User: An arginine on one strand of this target, a DUF1850 domain-containing protein from Rhodobacterales, faces a nanobody's CDR1. What surrounds it?

The target is: MTGRDRRKRTASVVPALVAMIFGMGGPLPAHACKVTGLSVVRLTDDTVLARAQAQEFTLIWRHSVTLTPVYAAYAIDADGTLRQTEERFAAHGPGMAFGGEGWQIRGDQMVLTLNRPIPQLILRSDIPHQNRLIAGDTEIDLTRWPGVPLEIRATPCKDPVR

The starting nanobody is: EVQLVESGGGTVQPGGSLRLSCEVSGTNIRIIEMGWDRQAPGKQRELVATIMSNGSPNYADSVKGRFAISRDKDKNTVYLEMNNLKPEDTAVYYCDVIYKYPGSSRVYKSWGQGTQVTVSS

Expert: That arginine, R62, joins target R132 in salt bridges to binder E33. Nearby, CDR2 meets target Q130, while CDR3 lies across strands bearing I60, Y71 and I134. Numbering is sequential along each chain, with no antibody scheme. All structures here are computer models, and the binding effects are predicted from their interfaces rather than measured.

User: With this design as the template, what does M52N do?

Expert: The mutant scores far below it. Binder M52, in CDR2, rests against target R132, and with the shorter, polar asparagine no reliable complex emerges. Lost packing may be responsible.

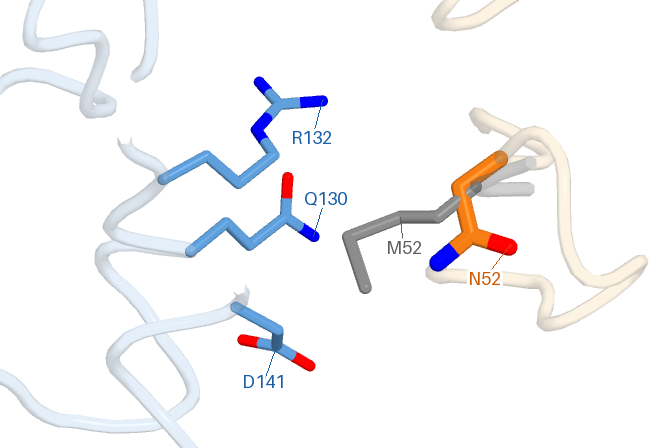
M52N near target Q130, R132 and D141, with the old side chain gray, the new orange and target residues blue. Dashes in these pictures mark polar contacts in a single prediction; the text goes by what most predictions agree on, which may be fewer bonds.

User: What about G103S with V107L, in CDR3?

Expert: Predicted affinity is essentially unchanged, so the template stays. S103 keeps the backbone hydrogen bond to target D137. Like valine, L107 contacts target T58, I60, Y71 and I134 and bonds through its backbone to R88. This largely hydrophobic patch apparently accepts either side chain.

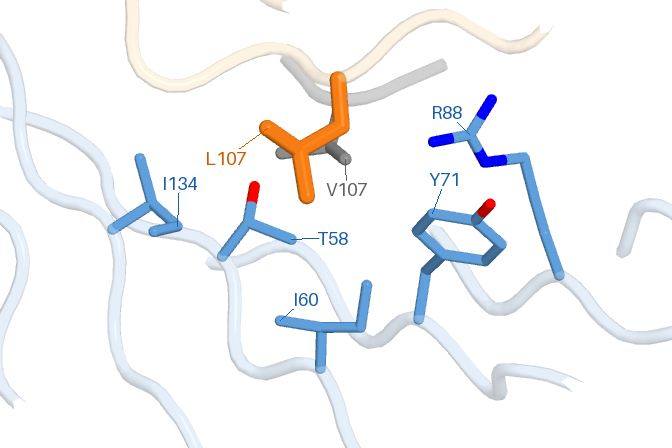
V107L among target T58, I60, Y71, R88 and I134.

User: And V107Q?

Expert: Predicted affinity falls sharply, and the model finds no convincing placement. Glutamine probably pays for burying its polar amide where valine meets target I60, Y71 and I134.

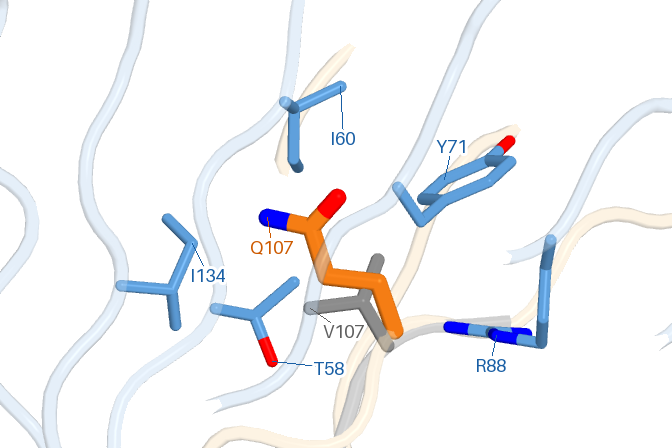
V107Q overlaid on the template's pose, near target I60, Y71 and I134.

User: How does T50D with S104G fare?

Expert: It comes out far behind in the prediction. Binder T50, in CDR2, hydrogen-bonds to target Q130, while S104 only grazes G136. The mutant has no dependable pose, so either the new charge or a looser CDR3 could be responsible.

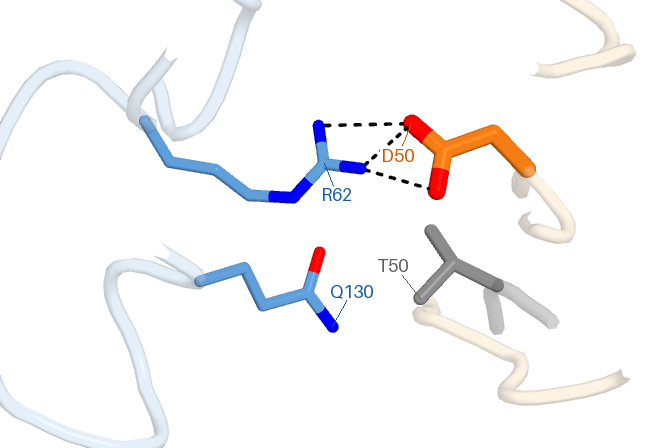
T50D beside target R62 and Q130.

User: M52D with S104Q?

Expert: This pair badly underperforms in silico, with no settled binding mode. Aspartate might seem suited to target R132, but it removes methionine's packing surface. Glutamine also adds bulk near target G136, so the cause is unresolved.

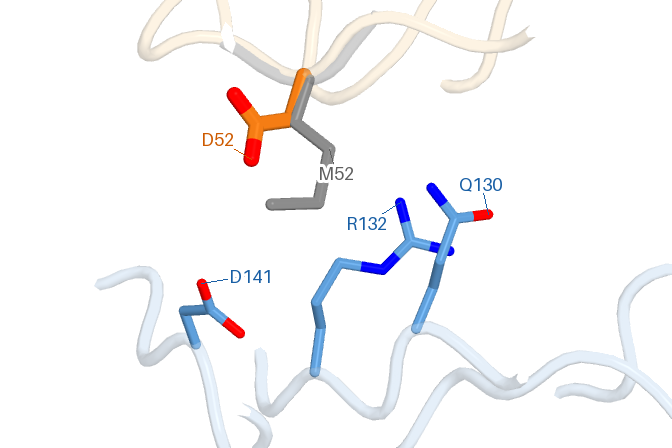
M52D overlaid on the template's pose, near target Q130, R132 and D141.

User: What happens with S105K?

Expert: The modelled interaction gets much weaker. Binder S105 nestles against target E56 and F57, hydrogen-bonds to the backbones of E56 and G136, and bonds to T58 through its own backbone. Lysine yields no credible complex, probably because it is too long for that niche.

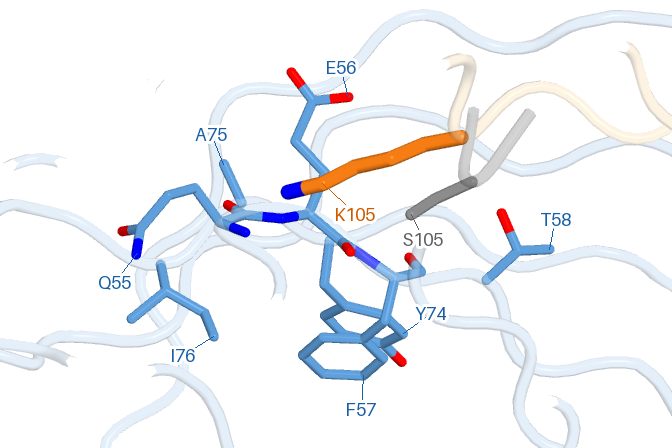
S105K overlaid on the template's pose, near target E56, F57 and T58.

User: And I98Y with V107N?

Expert: The mutant scores far below the template and cannot be placed reliably. Binder I98, in CDR3, lies against target P69, where tyrosine may crowd. Asparagine at 107 brings another amide to the hydrophobic patch, though neither substitution is isolated.

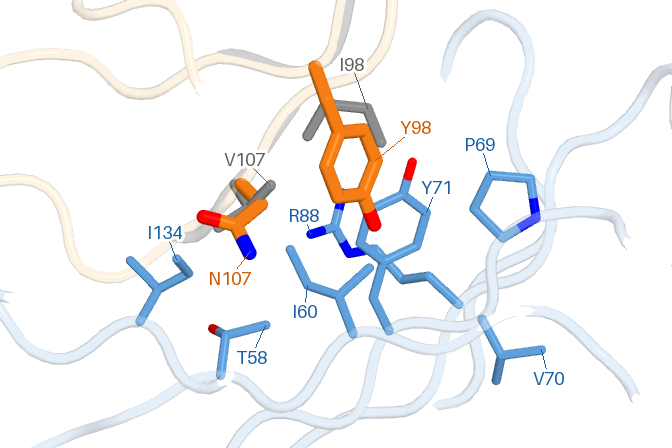
V107N and I98Y overlaid on the template's pose, near target I60, P69, Y71 and I134.

User: What does N58L do in CDR2?

Expert: Predicted affinity rises, and this becomes the template. Asparagine contacts target Q130, whereas leucine also reaches P128. Its nonpolar side chain plausibly suits the proline ring better.

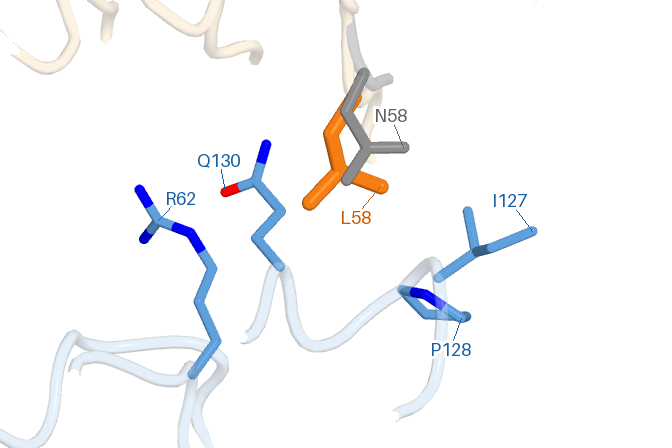
N58L near target R62, I127, P128 and Q130.

User: T50V with M52D?

Expert: It comes out far behind the new template, without a trustworthy pose. Binder T50 now only brushes target R62 and Q130, while M52 leans on Q130 and R132. Both mutants containing M52D do poorly in the prediction, which casts suspicion on it without clearing valine.

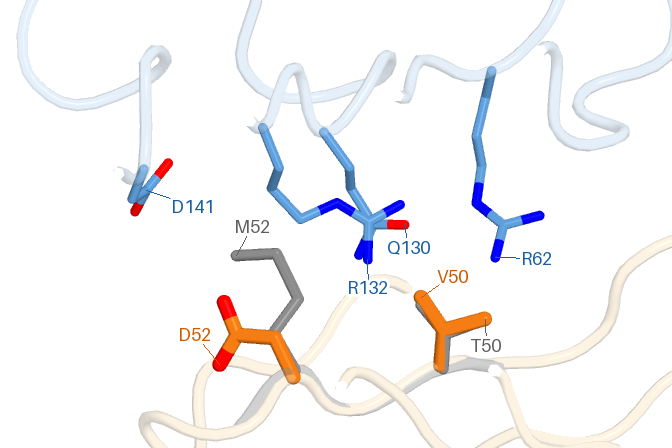
M52D and T50V overlaid on the template's pose, near target R62, Q130 and R132.

User: What about E33D with K109R?

Expert: The pair outperforms the template in silico and is carried forward. D33 retains both salt bridges, to target R62 and R132. In CDR3, R109 keeps lysine's contact with target P69, despite sitting near the like charge of R62. These contacts do not explain the gain or assign it to either substitution.

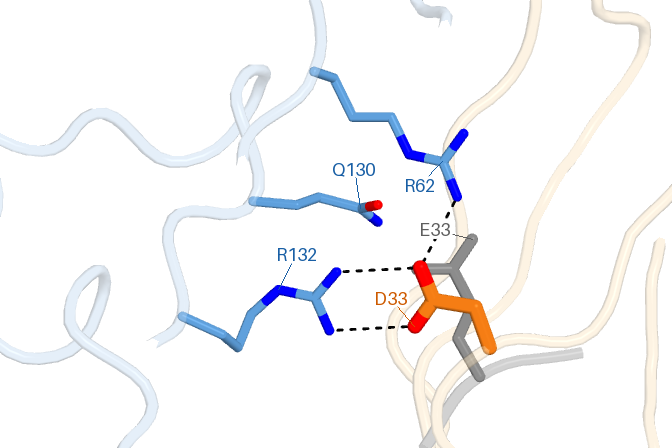
E33D beside target R62, Q130 and R132.

User: And T50K?

Expert: The modelled interaction weakens greatly. In this template, binder T50 touches and hydrogen-bonds to target R62. Lysine instead puts positive charge near target R132. Binder D33 loses its bridge to R62, L47 its contact with target L67, and N54 its bond to target D141. Repulsion and bulk probably unsettle the region.

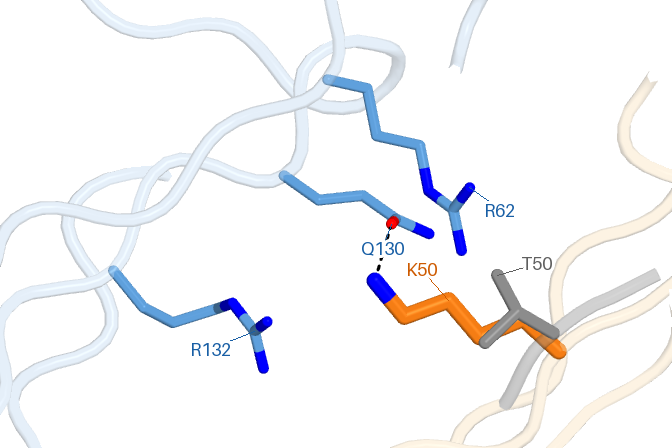
T50K near target R62, Q130 and R132.

User: S53R with V107D?

Expert: Predicted affinity drops steeply, and no clear pose remains. Binder S53, in CDR2, hydrogen-bonds to target E139, and arginine may be too large despite its complementary charge. Aspartate at 107 would bury a charge against target I60 and I134. Either could contribute.

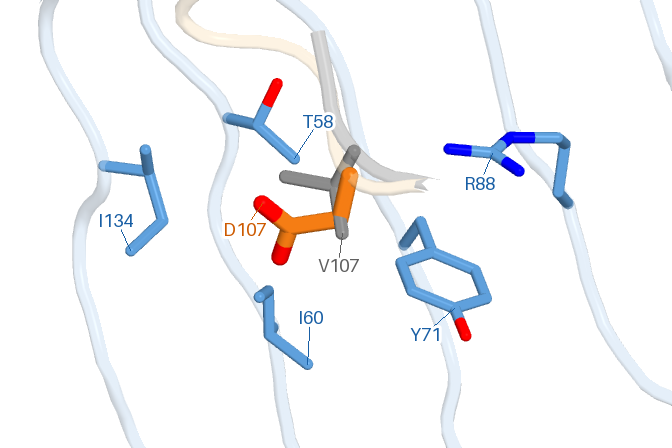
V107D overlaid on the template's pose, near target I60, Y71 and I134.

User: How does D33E with L58H compare?

Expert: It scores below the template. E33 bridges only to target R62, losing R132. Binder L58 contacts target R62 and Q130 in the template, whereas histidine meets I127 and Q130. Binder T50 also switches its hydrogen bond from R62 to Q130, while L47 gains contact with R62. The lost bridge may matter, but the substitutions cannot be separated.

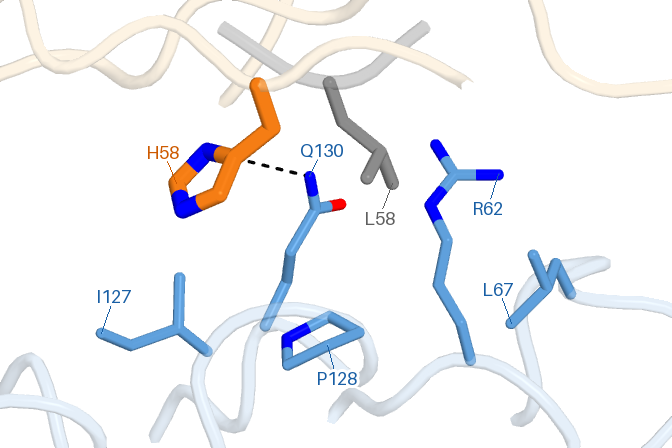
L58H near target R62, I127, P128 and Q130.

User: What about M52N with Y108E?

Expert: This mutant comes out ahead in the prediction and becomes the template. N52 keeps methionine's contact with target Q130 but gives up R132, and binder S56 gains a backbone hydrogen bond to Q130. Neither residue at CDR3 position 108 touches the target consistently. M52N alone scores far below the starting design, so its effect seems to depend on context, whether Y108E or the substitutions already adopted.

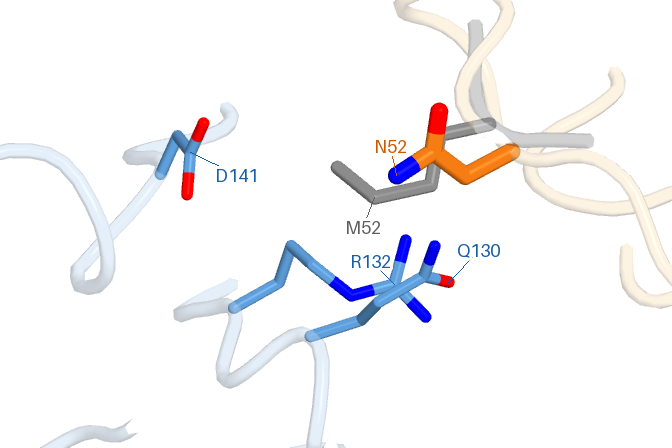
M52N near target Q130, R132 and D141.

User: And K100M, in CDR3?

Expert: The modelled interaction gets far weaker. Binder K100 lies along target I134, hydrogen-bonds to the G136 backbone and forms a salt bridge with D137. Methionine preserves only the I134 contact, which suggests that the charged tip matters.

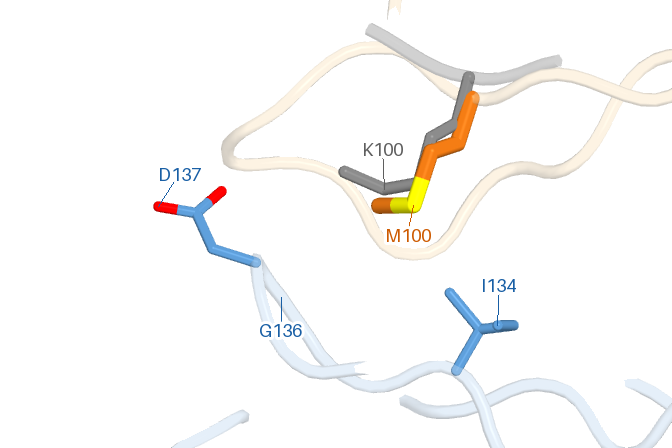
K100M beside target I134, G136 and D137.

User: P57K with K100T?

Expert: It underperforms the template in silico. CDR2 position 57 only skims target Q130 with either residue, while T100 loses all of lysine's steady contacts. Binder R30 picks up a bond to the target's G136 backbone, I98 gains target I60, and V107 trades I60 for T58. These shifts may cushion the loss.

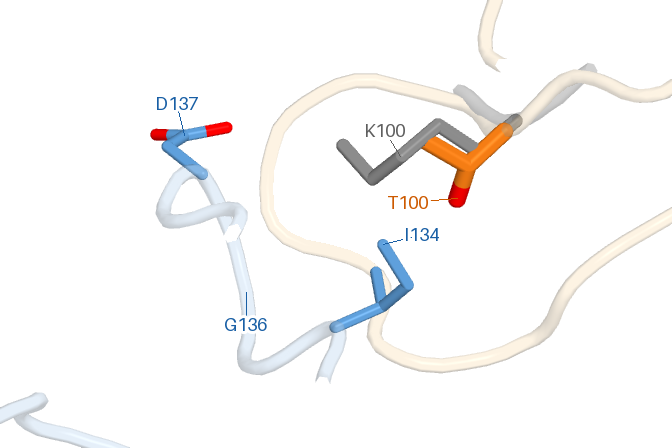
K100T beside target I134, G136 and D137.

User: Which design is best overall?

Expert: The one carrying E33D, M52N, N58L, Y108E and K109R. It scores far above the start, with a confidently modelled interface.

Its sequence is: EVQLVESGGGTVQPGGSLRLSCEVSGTNIRIIDMGWDRQAPGKQRELVATINSNGSPLYADSVKGRFAISRDKDKNTVYLEMNNLKPEDTAVYYCDVIYKYPGSSRVERSWGQGTQVTVSS

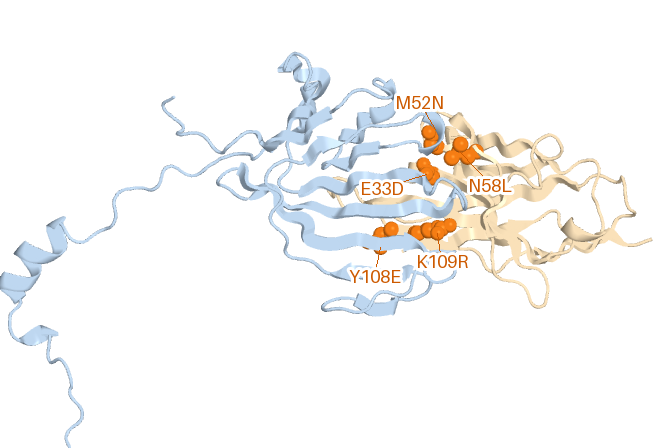
The final complex, with the target pale blue, the binder pale orange and side chains differing from the start as orange spheres.

User: What does this target want from a binder?

Expert: The predictions favor an acid at binder position 33, aspartate in the best design, pairing with target R62 and R132. Beside it, they favor threonine at 50 and leucine at 58, while the preference at 52 depends on context. In CDR3, they favor lysine at 100 for target G136 and D137, a small serine at 105 against the target's backbone, and valine or leucine at 107 on I60, Y71 and I134. They argue against polar or charged residues at 107, a long side chain at 105, losing the charge at 100, and lysine at 50 beside the target's arginines.